# A minibinder against a MoaD/ThiS family protein from Kineosporia

The binder covered a patch of strands on this MoaD/ThiS family protein, where aromatic and aliphatic side chains were bordered by loops rich in charged residues. All structures and binding effects described here were computed, and none was measured.

Target sequence: MDTTSIGHDVPVGLPLVMQPAAGGSSTVQVRARTVGEAVDALIAQYPGLGSLLLTPEHDVRRFVNIYVDAEDVRFLKGLDTIIAAGQRITLLSAVAGG

Starting binder, 78 residues: SSADDAAARRRRYMRRFARNIMGDAEERLDYLENGDTDPELLAAAVFLLNHVEGLEEFLTPEDRRVLRRIRRRLRRLQ

Structure prediction before any mutation:
Amino acid sequence: MDTTSIGHDVPVGLPLVMQPAAGGSSTVQVRARTVGEAVDALIAQYPGLGSLLLTPEHDVRRFVNIYVDAEDVRFLKGLDTIIAAGQRITLLSAVAGG
Amino acid sequence: SSADDAAARRRRYMRRFARNIMGDAEERLDYLENGDTDPELLAAAVFLLNHVEGLEEFLTPEDRRVLRRIRRRLRRLQ
């Protein structure tokens, strides 16, 4: 059995500005092994989040912060950051075009 | 006790999170103060500092002094 290829159930907390694009949900569950996989899974589930989270170059937007538990992924491995079982993601974002 | 230990761990976690958010806000202000004209940086800094307001109970007096300085920097840019 290869549980590492399946990933974990990861709760992703959404800021208010993103919730309308996620059907009003404040937390979305995704399955992922890395932050990048979690972001991709989130966008696959709610395509309207894509432009709120990522540039066309697939980089995280400058006004978006991604935390695994309390740690900003910029100081880890960015989108390659591995998510351990029991960890959660928090997204913080200003309203784009503010 | 185990409950007391858990509460202490949660408070340390929340303090670290609040400090990291403050640092992220400062990063945006640093860019703006060095001439970056992206209008979304100011909006990001405002948002991040508003989010910290919900976490102020976890900050030390020293952290709150730093937060007040960051808020003053933001006001000068608005």

The target's strands supplied Asn65, Tyr67 and Leu92. One flanking loop carried Arg61, Arg62 and Phe63, and another ran from Asp69 through Arg74. The binder met this surface with helices 1 and 2 and the loop between them. Each mutant was compared with the reference, meaning the best design up to that point. All edits were to the binder.

## 1. Leu41→Val

Leu41, in helix 2, packed against the target's Arg62. With valine there, predicted binding was improved, and this mutant became the reference. Val41 still touched Arg62, so a shorter side chain evidently sufficed, though the contacts did not explain the gain.

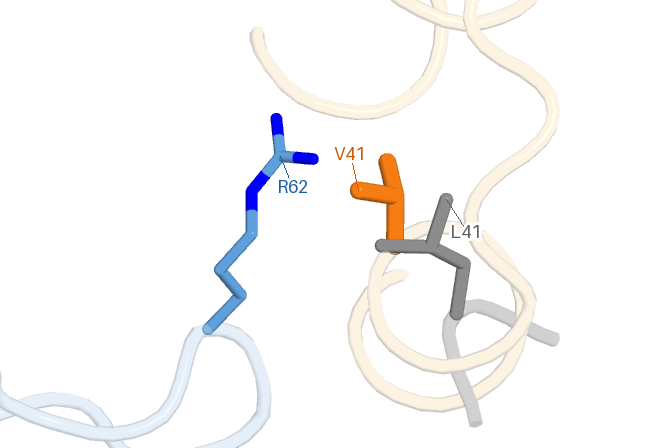
Leu41→Val beside target Arg62, with the old side chain gray, the new one orange and target residues blue. These views use one predicted model apiece and draw its polar contacts as dashes; the text goes by what most predictions agree on, which may be fewer bonds.

## 2. Tyr13→Leu/Glu40→Asn

Tyr13, in helix 1, lay against target Asp69 and Ala70 and hydrogen-bonded to the Asp69 backbone. Glu40, in helix 2, formed a salt bridge with target Arg61, hydrogen-bonded to the Arg62 backbone and packed against Phe63. The pair was predicted to be severely damaging, and no reliable binding pose emerged. Removing polar links at both flanks may have been too much, but this mutant could not apportion the loss.

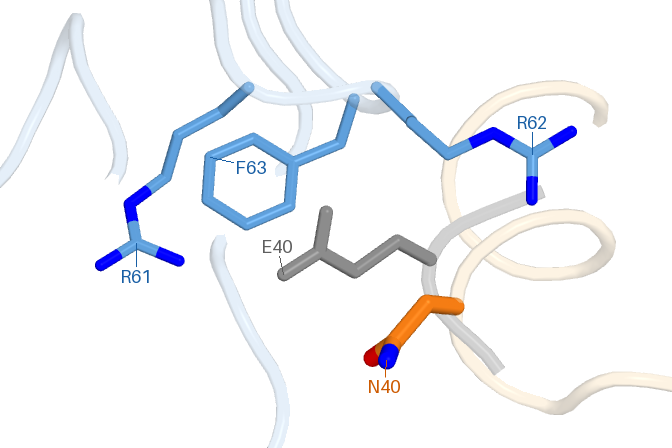
Glu40→Asn, overlaid on the earlier design's pose, near target Arg61, Arg62 and Phe63.

## 3. Tyr31→Ala/Phe47→Tyr

Tyr31, in helix 1, only grazed target Arg62 and Arg74, while Phe47, in helix 2, rested on target Leu92, Ser93 and Ala94. The combination was predicted to be advantageous, and both edits entered the reference. Ala31 made no lasting target contact, and Tyr47 kept the same partners. A ring with a hydroxyl may suit this partly polar edge, but neither edit could be credited separately.

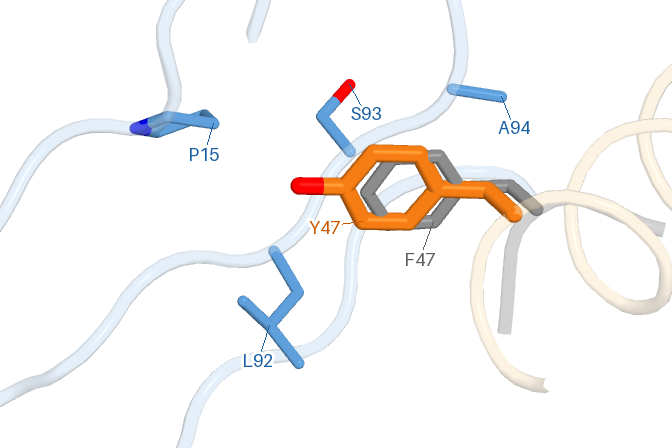
Phe47→Tyr with target Pro15, Leu92, Ser93 and Ala94.

## 4. Arg16→Asn/Phe17→His

In helix 1, Arg16 touched target Ala70 and paired with Glu71, and Phe17 packed against target Tyr67, Ala70 and Thr90. Predicted binding was sharply reduced, leaving the binder without a dependable placement. Asparagine lacks arginine's charge and reach, and histidine is smaller and more polar than phenylalanine. Either could have been responsible.

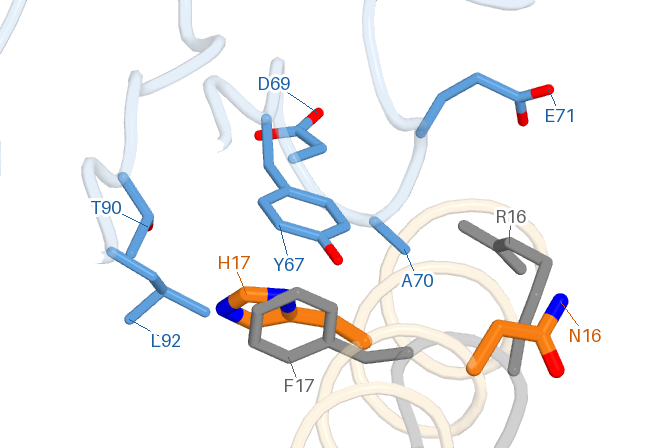
Arg16→Asn/Phe17→His near target Tyr67, Ala70, Glu71 and Thr90.

## 5. Tyr13→Asn/Asn20→Arg

Tyr13 lay over target Asp69 and Ala70, and Asn20, further along helix 1, hydrogen-bonded to the Ala70 backbone. Together the edits were predicted to be highly damaging, and the modelled pose became uncertain. A long arginine might fit poorly where a short amide had met the backbone, although the loss of the tyrosine ring could also have contributed.

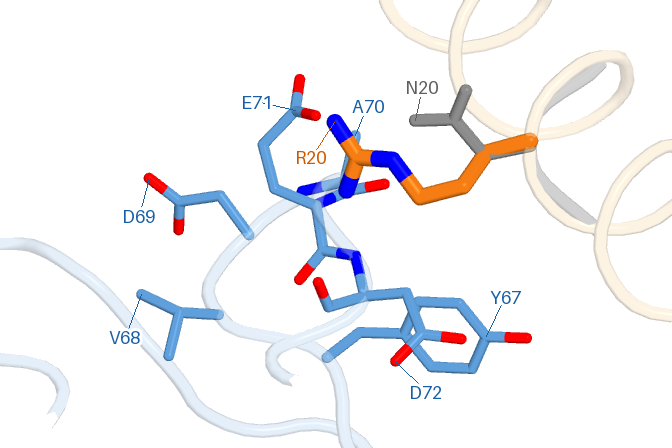
Asn20→Arg, superimposed on the earlier design's pose, beside the target segment from Tyr67 to Asp72.

## 6. Arg16→Ile/Asp38→Gln

Arg16 contacted target Ala70 and formed a salt bridge with Glu71, while Asp38, in the binder's loop, formed one with target Arg62. This mutant's predicted binding was greatly reduced, with no trustworthy pose. Both replacements were neutral, so the loss of charge pairing was a likely cause, though their shares were unresolved.

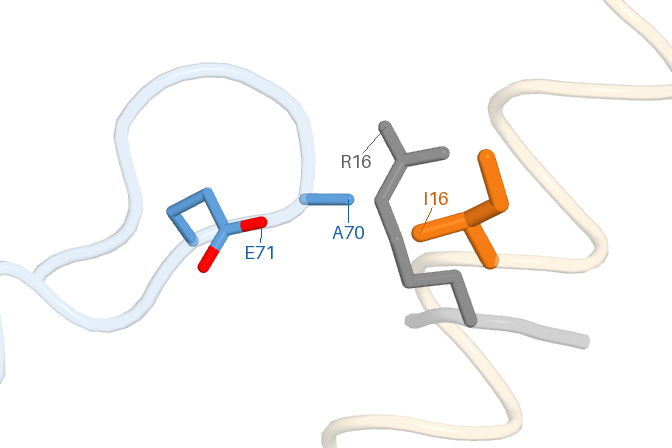
Arg16→Ile beside target Ala70 and Glu71.

## 7. Asp24→Tyr

Asp24, in helix 1, hydrogen-bonded to target Asn65 and Tyr67 and formed a salt bridge with Arg74. It also packed against Tyr67 and the like-charged Asp72. Tyrosine was predicted to be severely damaging, and the complex could not be modelled with confidence. A bulky neutral ring probably could not fit this polar network, outweighing any relief of repulsion from Asp72.

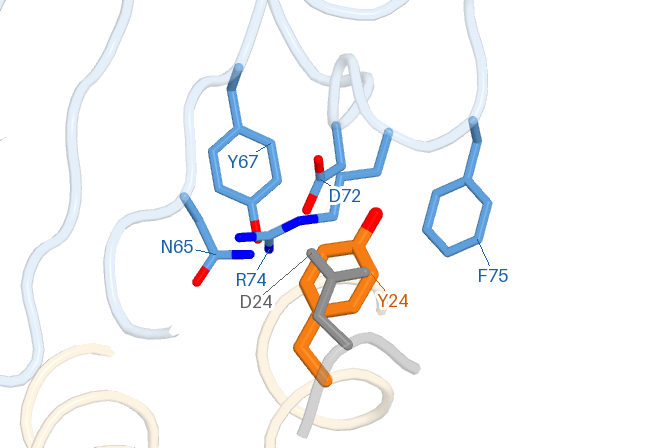
Asp24→Tyr among target Asn65, Tyr67, Asp72, Arg74 and Phe75.

## 8. Glu27→Asp

Glu27, in helix 1, formed a salt bridge with target Arg74. Shortening it left predicted binding essentially unchanged, and the reference kept glutamate. Asp27 preserved the bridge, suggesting that the flexible arginine could meet an acid of either length.

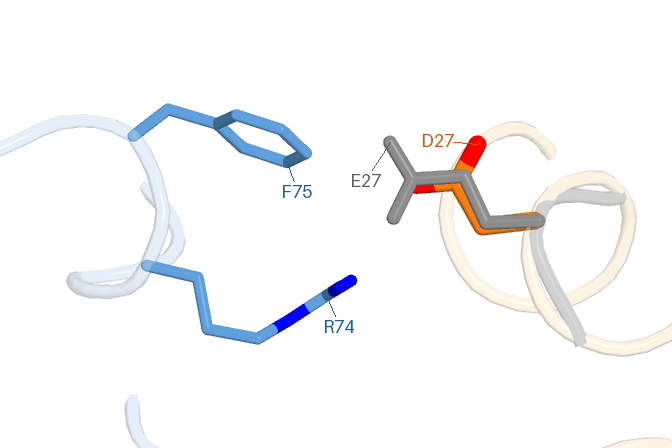
Glu27→Asp near target Arg74 and Phe75.

## 9. Ile21→Val

Ile21, in helix 1, packed against target Tyr67 and Leu92. Valine was predicted to be advantageous and was carried forward. It retained both partners, while the binder's Phe17 lost its contact with target Thr90. The smaller side chain may have settled more comfortably against the strands, but the contacts offered no clear explanation.

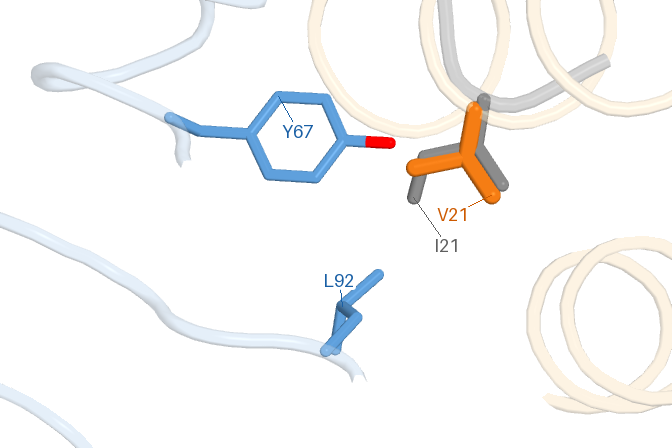
Ile21→Val against target Tyr67 and Leu92.

## 10. Glu56→Ala

Glu56, in helix 2, had no persistent contact with the target. The edit was predicted to be tolerated, with about the same result as the reference, and was not kept. Ala56 likewise stayed clear of the target, which probably explained the indifference.

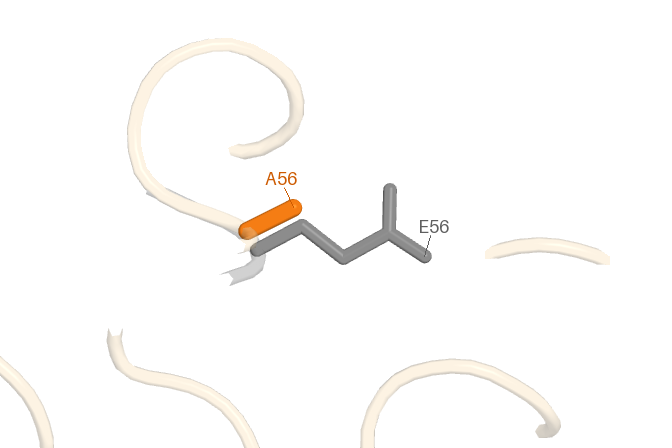
Glu56→Ala, with no target residue near enough to show.

## 11. Arg28→Met/Glu40→Ile

Arg28, in helix 1, hydrogen-bonded to target Asn65 and the Arg62 backbone, close to the like-charged Arg74. Glu40 engaged target Arg61, the Arg62 backbone and Phe63. With both made hydrophobic, predicted binding was strongly reduced.

Met28 merely brushed Arg62, and Ile40 kept only the Phe63 contact. The binder's Val41 and Ala44 lost their packing on Arg62 and Phe63, respectively, and Tyr13 lost its hydrogen bond to Asp69. The original polar pair probably helped seat the binder in a way that nonpolar contact could not replace.

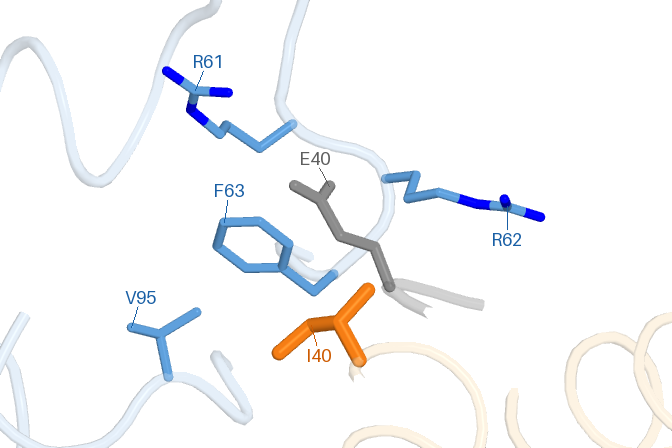
Glu40→Ile near target Arg61, Arg62, Phe63 and Val95.

## 12. Tyr13→Leu

Tyr13 packed against target Asp69 and Ala70 and hydrogen-bonded to the Asp69 backbone. On its own, leucine was predicted to be tolerated, with no clear gain, so tyrosine stayed. Leu13 lost the hydrogen bond and scarcely reached either residue. These contacts therefore seemed dispensable while the rest of the interface was intact.

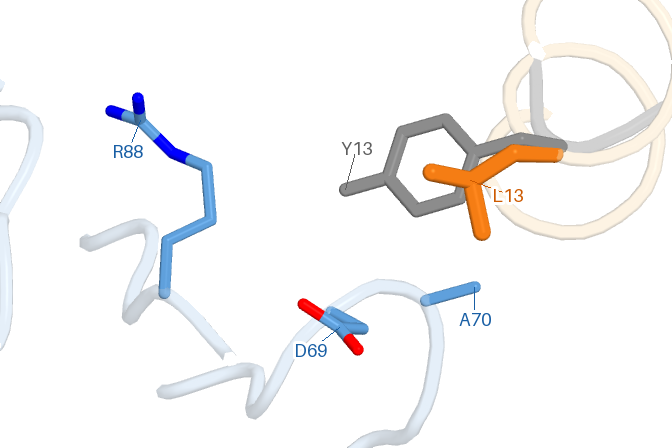
Tyr13→Leu near target Asp69, Ala70 and Arg88.

## 13. Glu40→Asn

Glu40 paired with target Arg61, hydrogen-bonded to the Arg62 backbone and touched Phe63. Asparagine alone reduced predicted binding, and the edit was dropped. Asn40 retained only the Phe63 packing, and the binder's Tyr13 lost its hydrogen bond to Asp69. As with isoleucine, a shorter neutral side chain apparently could not hold the basic loop. The loss was milder than in mutant 2, hinting that Tyr13 mattered more once Glu40 was gone, although the reference had also changed in between.

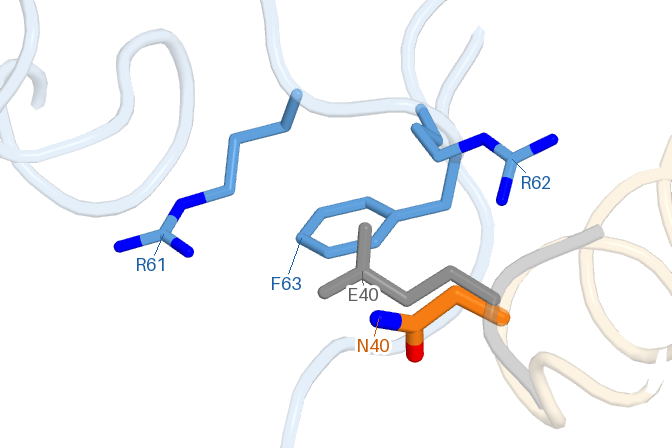
Glu40→Asn beside target Arg61, Arg62 and Phe63.

## 14. Ala44→Ser

Ala44, in helix 2, packed against target Phe63. Serine was predicted to be damaging and was not retained. Ser44 still touched Phe63, which now also met the binder's Arg28, Asp38 and Val41. However, Glu40 lost its salt bridge to Arg61, and Arg28 and Tyr13 lost their hydrogen bonds to the target backbone. A hydroxyl beside the ring may have shifted the fit, trading polar links for less useful packing.

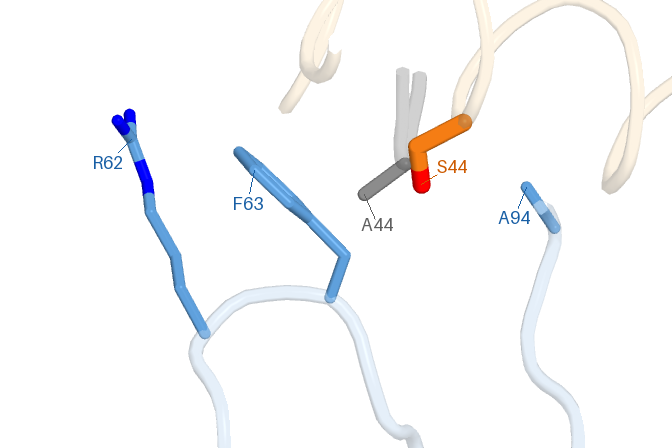
Ala44→Ser with target Arg62, Phe63 and Ala94.

## 15. Phe17→Val

Phe17 rested against target Tyr67 and Ala70. Predicted binding was drastically reduced by valine, and no credible pose remained. Valine is hydrophobic but probably too small to cover this patch, and it is less favorable in a helix. Together with the histidine-containing mutant, this suggested a need for a large nonpolar ring.

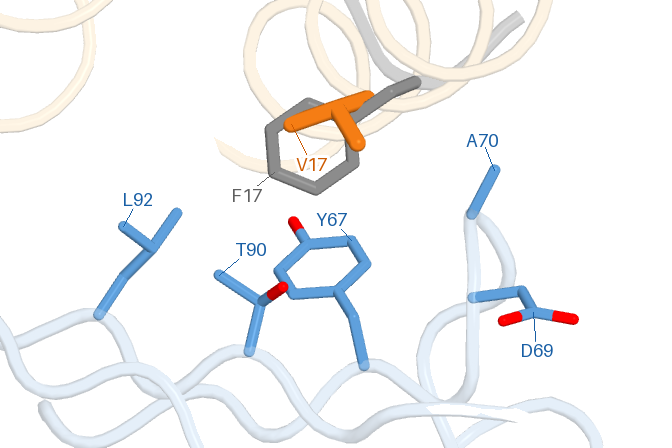
Phe17→Val near target Tyr67, Asp69, Ala70, Thr90 and Leu92.

## 16. Asp38→Val

Asp38, in the binder's loop, formed a salt bridge with target Arg62. Valine was predicted to be highly damaging, leaving the binder's position unresolved. Glutamine here had also been part of a heavy predicted loss, consistent with a need for negative charge. The aspartate may additionally have shaped the turn into helix 2.

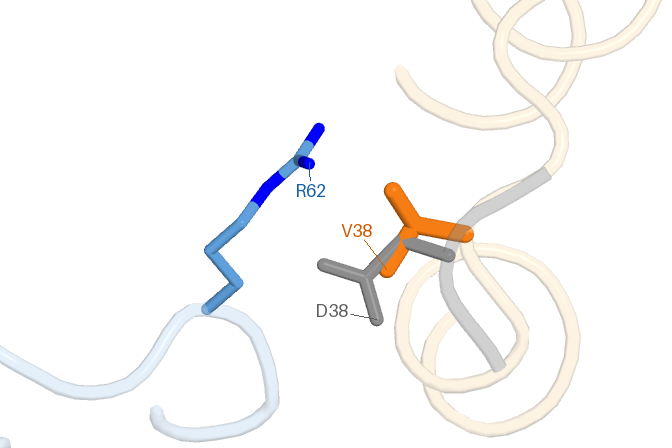
Asp38→Val beside target Arg62.

## The resulting design

The best design was mutant 9, which carried Ile21→Val/Tyr31→Ala/Leu41→Val/Phe47→Tyr. Its predicted binding was greatly improved over the start, and its interface was modelled with confidence.

Final binder: SSADDAAARRRRYMRRFARNVMGDAEERLDALENGDTDPEVLAAAVYLLNHVEGLEEFLTPEDRRVLRRIRRRLRRLQ

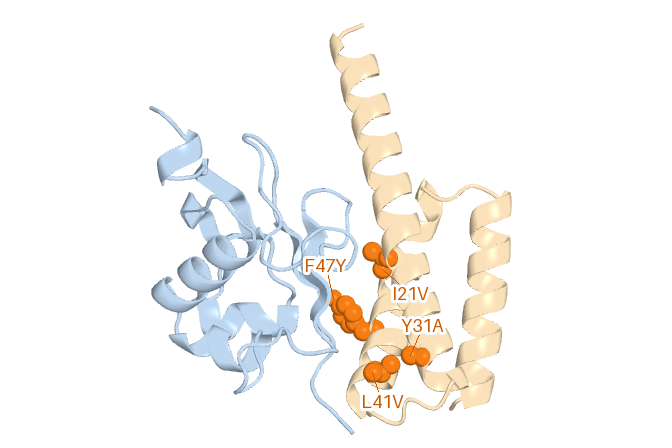
The whole final complex, with the target pale blue, the binder pale orange and side chains that differ from the start as orange spheres.

## What the target wants

The predictions favored a nonpolar center held in place by polar flanks. On the binder, that meant a large ring at position 17 against target Tyr67 and Ala70, compact valines at 21 and 41, and alanine at 44 against target Phe63. Tyr47 suited the surface around target Leu92, though it was tested only together with Ala31.

Acids were favored at binder position 24, facing target Asn65, Tyr67 and Arg74, and at 38 and 40, facing target Arg62 and Arg61. The binder's Arg16, Asn20 and Arg28 looked worth keeping, but were changed only in paired edits. There was more freedom at 13 (leucine), 27 (aspartate) and 56 (alanine).

The predictions argued against a bulky neutral residue at 24, neutral replacements at 38 or 40, a small side chain at 17 and a hydroxyl at 44.